Substitutions in a minibinder directed at a Cro/Cl family transcriptional regulator

Target, a Cro/Cl family transcriptional regulator from Pseudomonadota: MLKQTVIEYFGSSQSRVARELGVSRSYVSAWPDRVPELQAMKLERLTDGALKYDASLYMPKHKQTA

Starting design, a 90-residue minibinder: SKLEEIAIEVSVGEQQVNAARKVVERIAKEGASEEAIEDQKEDVEYLKRKLEKLFNDPDTPEKDKRLLKRQIKELERMIKILERELKKVR

Backbone model:
């Protein structure tokens, strides 16, 4: 789930995104391009699936080094 | 009203604790990148502070304060799990 996609969904307002998630606006502003995993899961639930949570985005690419 | 707002915040908080638990369980089971674990730790810490604010609000019903206290301790355990996971990937 991309940060820009989330912001656009909520009317291009980081303040509205922050309000919907119950976090500070500065926290949203500091997001990487990939939305933090907890927030992505919350957003999928909040939007009834319109925004999709994808766990593979948070897994280590080199997890198989063991 | 203030009581209705508190009830909504308690309900939303419970949903957020449930979501945080699922993410922490996934990380503990499957692993995560260092950045993903750090981000989750920050999110759990934010959620804990929000619940502490509700717990300390004198208007919060005693029933909800007991729930909040239990959830705050659960979030503290999640933070410890995430700190262990960070140690594994560093």
């Amino acid at each position: 789930m991309l940060k820009q996609t989330v912001i656009e969904y909520f009317g291009s307002s980081q303040s509205r995104v922050a309000r919907e998630l119950g976090v500070s606006r500065s926290y949203v502003s500091a997001w990487p391009d990939r939305v933090p995993e907890l927030q992505a899961m919350k957003l999928e639930r909040l939007t009834d699936g319109a925004l999709k949570y994808d766990a593979s985005l948070y897994m280590p690419k080199h997890k198989q080094t063991a | 009203s203030k009581l209705e707002e508190i009830a909504i915040e308690v309900s939303v908080g419970e949903q957020q604790v449930n979501a945080a638990r699922k993410v922490v369980e996934r990380i503990a089971k499957e692993g995560a990148s260092e950045e993903a674990i750090e981000d989750q730790k920050e999110d759990v810490e934010y959620l804990k502070r929000k619940l502490e604010k509700l717990f300390n609000d004198p208007d919060t019903p005693e029933k909800d304060k007991r729930l909040l206290k239990r959830q705050i301790k659960e979030l503290e355990r999640m933070i410890k799990i995430l700190e262990r996971e960070l140690k594994k990937v560093r």

The binder meets a largely helical site with two helices and the loop between them. On binder helix 1, Q16 rests against target K42, A19 and K22 against target M41, A20 against target L38, V23 against target E37 and M41, and E30 against target M59. Binder R26 forms a salt bridge with target E37, while binder K22 lies near the like charge of target R45. In the loop, binder S33 shares a backbone hydrogen bond with target Y58.

On binder helix 2, E35 and D39 form salt bridges with target R34, and A36 sits against target Y58. Farther along, binder D43 hydrogen-bonds to target Y27 and Q39, binder Y46 lies against target V23 and Y27, and binder K50 reaches the backbone of target G22. All structures and binding outcomes described here are computed, not measured.

Trial 1. E35D pushes predicted binding essentially neither up nor down. On binder helix 2, aspartate makes the same salt bridge to target R34 as glutamate, which suggests that the charge can still do its work on a side chain one methylene shorter. The starting design remains the best design so far.

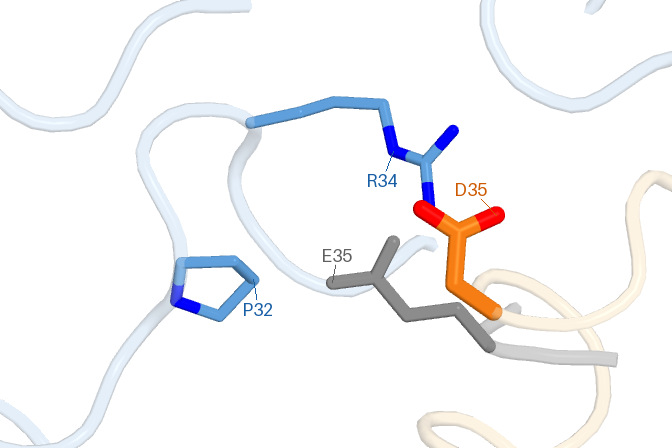
E35D beside target P32 and R34, with the old side chain in gray, the new one in orange and target residues in blue. Each close-up shows one of several predicted models, with close polar atoms joined by dashes; the description keeps to bonds found in a majority of the models.

Trial 2. The binder bearing A36G is predicted to underperform the best design so far. The alanine methyl on helix 2 fits against target Y58, and without it the binder cannot be placed reliably on the target. Glycine may cost both this nonpolar contact and some helix stability. A36 stays.

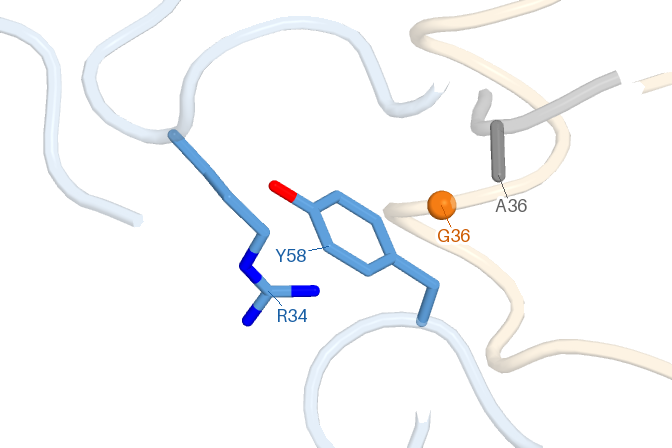
A36G with target R34 and Y58.

Trial 3. According to the structural model, S33K decreases binding to the target. The loop serine bonds to target Y58 through its backbone, which lysine could in principle also do. The variant's binding geometry is uncertain, so the contacts do not explain the loss, and the substitution is dropped.

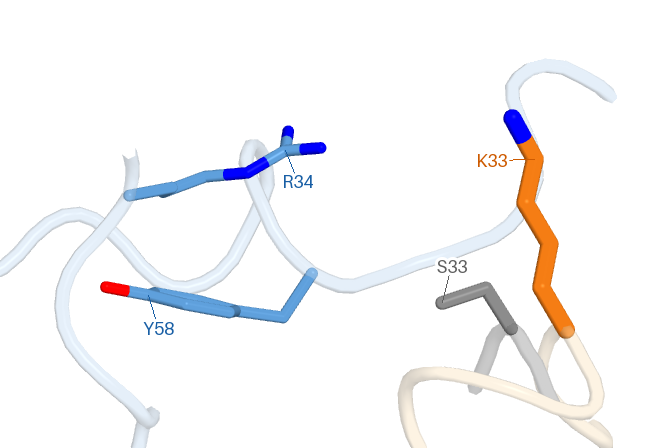
S33K near target R34 and Y58.

Trial 4. A36S is expected to make the binder looser than the best design so far. No dependable complex emerges to show what becomes of the contact with target Y58. Serine is more polar than alanine and, like glycine, less favorable in a helix, so both results at this position suggest a preference for a small, nonpolar helix former. Alanine is retained.

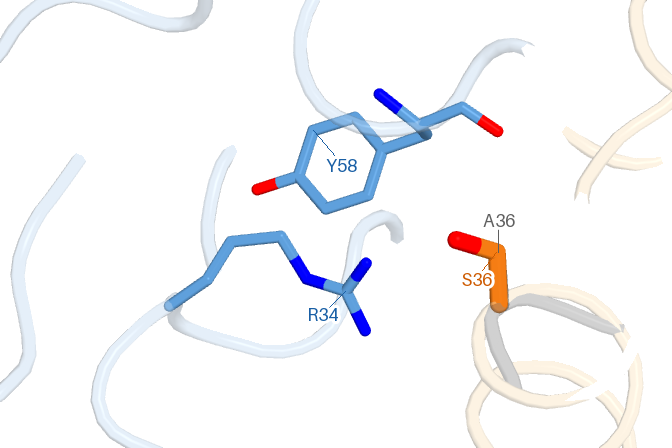
A36S laid onto the earlier design's pose, with target R34 and Y58.

Trial 5. V23Y leaves the binder weaker in the prediction. Binder V23, on helix 1, nestles against target E37 and M41, whereas the tyrosine variant has no well-defined placement. The ring may be too large for the space that valine fills, and it is not adopted.

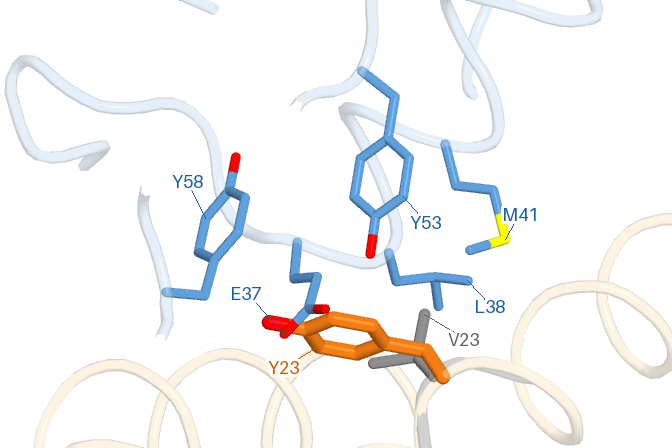
V23Y overlaid on the earlier design's pose, among target E37, L38, M41, Y53 and Y58.

Trial 6. With K50V introduced, the computed affinity for the target falls. Lysine extends from binder helix 2 to donate a hydrogen bond to the backbone of target G22. Valine has neither the reach nor a side-chain donor, a plausible cause, although the new complex is too uncertain to confirm it. K50 stays.

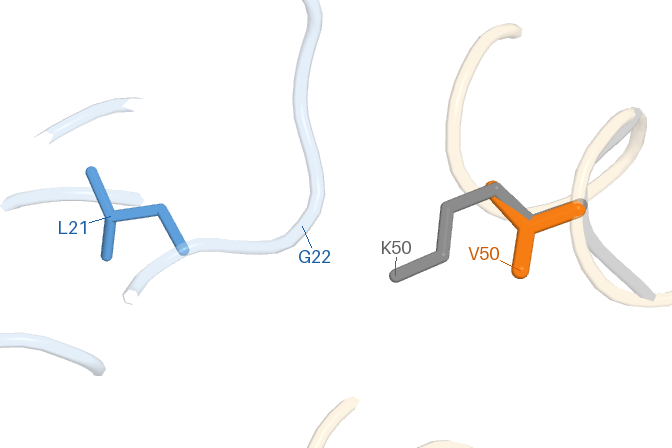
K50V superimposed on the earlier design's pose, with target L21 and G22.

Trial 7. Q40I pushes predicted binding downward. Binder Q40, on helix 2, only grazes target L38, and the isoleucine variant cannot be positioned with confidence. So slight a contact does not explain the result, but a nearby leucine evidently does not guarantee a gain from a hydrophobic substitution. Glutamine is kept.

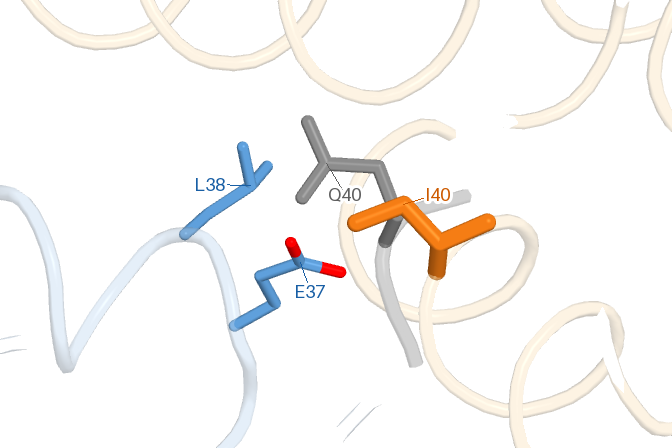
Q40I next to target E37 and L38.

Trial 8. The binder bearing D43T underperforms the best design so far in the modelling. On helix 2, aspartate hydrogen-bonds to target Y27 and Q39 and lies against target L38 and Q39. The variant gives no trustworthy arrangement, perhaps because a neutral hydroxyl on a branched side chain cannot replace the carboxylate as an acceptor. D43 is retained.

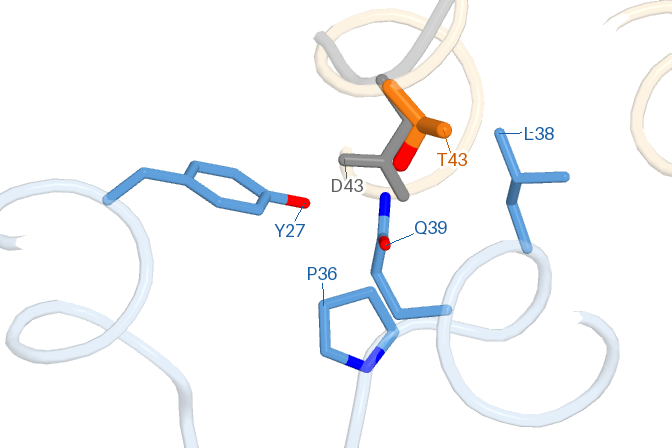
D43T laid onto the earlier design's pose, with target Y27, P36, L38 and Q39.

Trial 9. According to the structural model, Q16H increases binding to the target. Histidine on helix 1 rests against target K42, as glutamine does, and elsewhere binder Q40 gains a hydrogen bond to the backbone of target L38. The compact ring may offer the lysine a better surface and subtly reseat the binder. This variant becomes the best design so far.

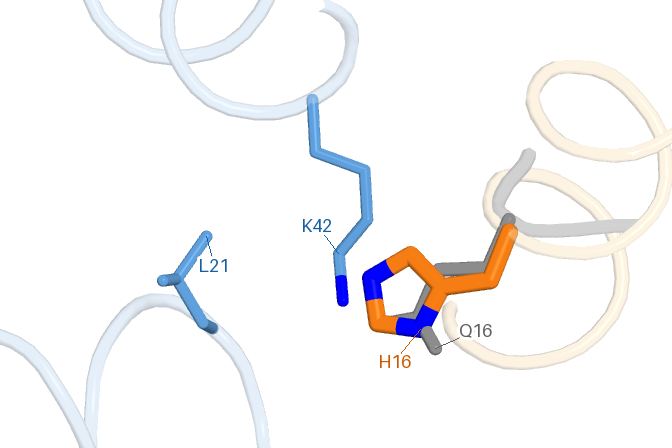
Q16H with target L21 and K42.

Trial 10. E30V is expected to make the binder far looser than the best design so far. Binder E30, at the loop end of helix 1, leans on target M59, while the valine variant has no reliable bound geometry. A short, β-branched side chain may fail to reach the methionine or may unsettle the helix. The substitution is discarded.

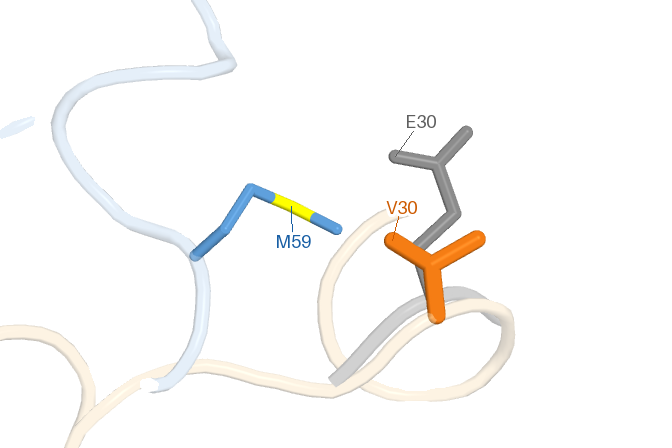
E30V overlaid on the earlier design's pose, beside target M59.

Trial 11. H16Y leaves the binder much weaker in the prediction. Histidine sits against target K42, but with tyrosine the placement of the whole binder becomes doubtful. An aromatic ring alone therefore seems insufficient, and the smaller size or ring nitrogens of histidine may matter. H16 stays.

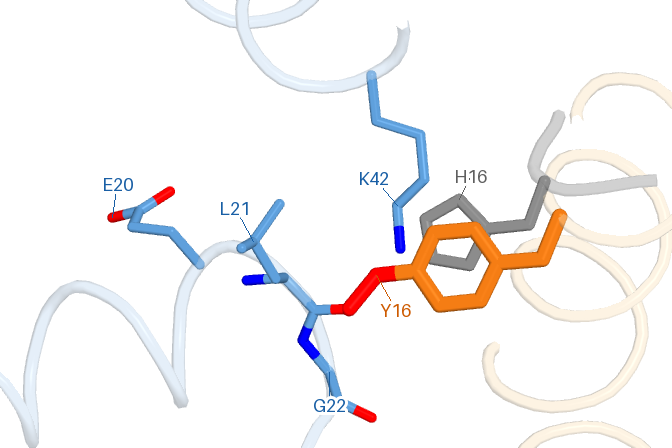
H16Y with target E20, L21, G22 and K42.

Trial 12. With D43L introduced, the computed affinity falls sharply. Leucine resembles aspartate in shape and might suit target L38, but its side chain cannot hydrogen-bond to target Y27 or Q39. No convincing complex results. Together with D43T, this points to a need for the carboxylate, which is kept.

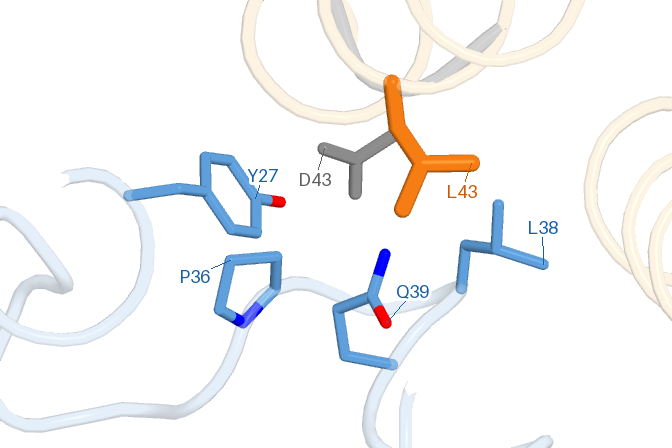
D43L superimposed on the earlier design's pose, with target Y27, P36, L38 and Q39.

Trial 13. Y46F pushes predicted binding upward. In the best design so far, this tyrosine on helix 2 lies against target V23, whereas phenylalanine only brushes target G22 and V23. These lighter contacts do not account for the gain, though removing the hydroxyl may spare the cost of partly burying a polar group. Y46F is carried forward with Q16H.

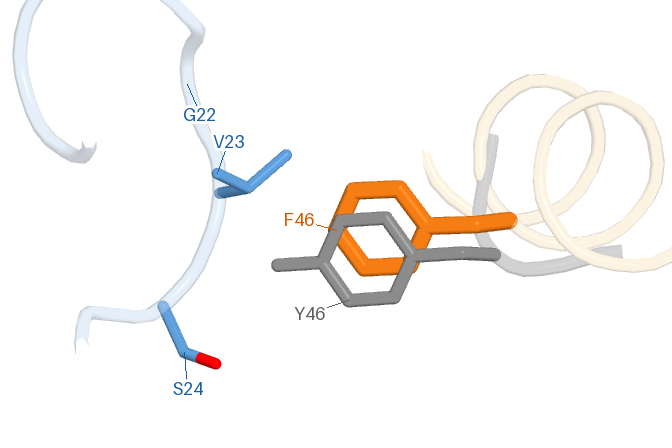
Y46F near target G22, V23 and S24.

Trial 14. The binder bearing S33Y is predicted to underperform the best design so far. Tyrosine preserves the loop's backbone hydrogen bond to target Y58 and adds contact with target R34, Y58, M59 and Q64, but binder D39 loses its salt bridge to target R34. That loss may outweigh the added surface. Since lysine also fares worse, the position appears to favor a small residue, and serine remains.

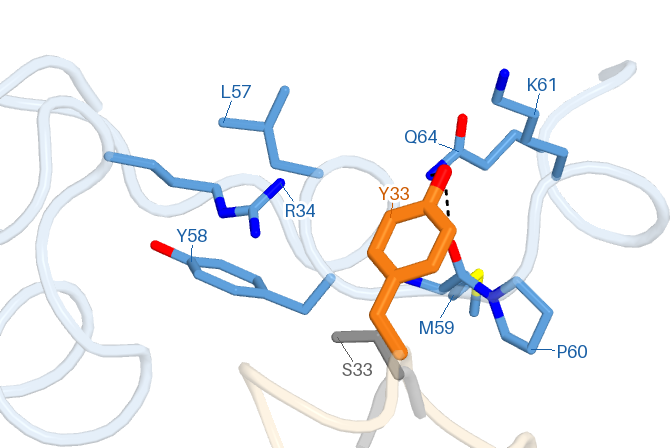
S33Y among target R34, L57, Y58, M59, P60, K61 and Q64.

Trial 15. According to the structural model, D39E greatly increases binding to the target. Glutamate on helix 2 maintains the salt bridge with target R34 and also rests on target P36, a contact that aspartate makes in the starting design but lacks in the best design so far. The extra methylene probably lets the side chain meet the arginine and the proline ring more comfortably. D39E joins Q16H and Y46F.

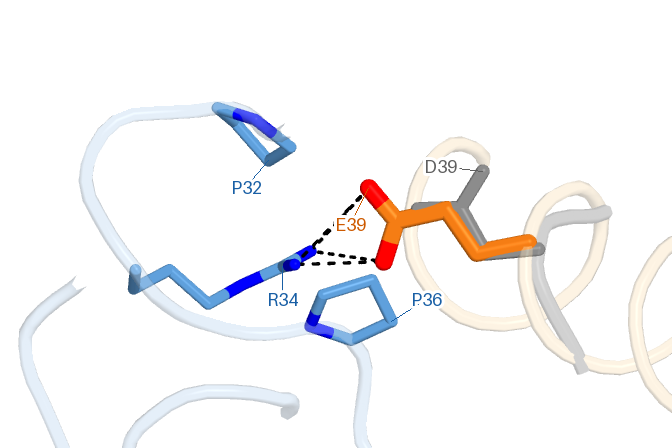
D39E with target P32, R34 and P36.

Trial 16. E30W is expected to make the binder neither tighter nor looser than the best design so far. Tryptophan takes over the contact with target M59, while binder E35 loses its salt bridge to target R34. Any benefit from the larger surface may be offset by that loss. Set beside E30V, the result suggests that reach matters more than charge here. E30 is retained.

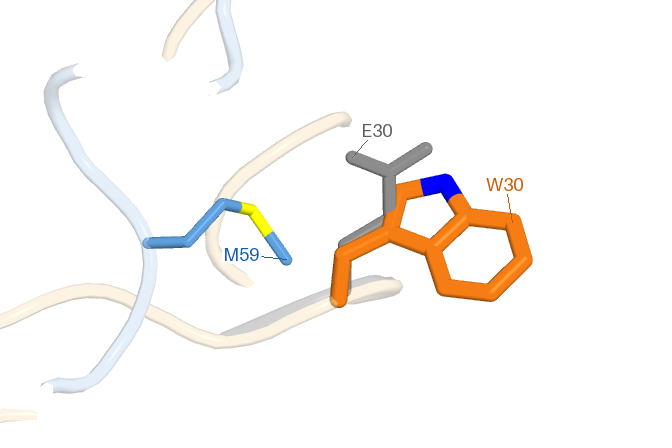
E30W beside target M59.

The best design overall comes from trial 15, carries Q16H, D39E and Y46F, and is predicted to bind far better than the start, with a confidently modelled interface.

Final design: SKLEEIAIEVSVGEQHVNAARKVVERIAKEGASEEAIEEQKEDVEFLKRKLEKLFNDPDTPEKDKRLLKRQIKELERMIKILERELKKVR

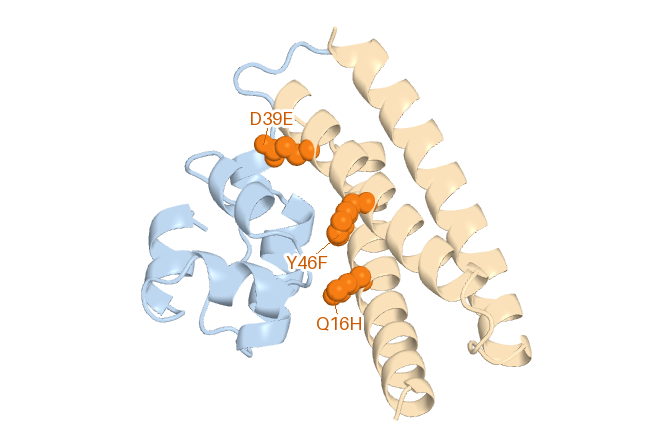
The whole final complex, with the target in pale blue, the binder in pale orange and the side chains changed by Q16H, D39E and Y46F as orange spheres.

Against this target, the predictions favor a binder with an acidic helix 2. Target R34 pairs with either glutamate or aspartate at binder position 35, while position 39 strongly prefers glutamate, which also meets target P36. Binder position 43 favors aspartate for hydrogen bonding to target Y27 and Q39. The same helix does best with alanine at 36 against target Y58, glutamine over isoleucine at 40, phenylalanine at 46 against target V23, and lysine at 50 to reach the backbone of target G22.

On binder helix 1, the predictions favor histidine at 16 against target K42, a compact valine at 23, and a side chain at 30 long enough to meet target M59. Binder A19, A20 and K22 cover target L38 and M41, and binder R26 pairs with target E37, although none of these is varied here. The changes to avoid in the binder are tyrosine at 16 or 23, valine at 30 or 50, large residues at loop position 33, glycine or serine at 36, and loss of the carboxylate at 43.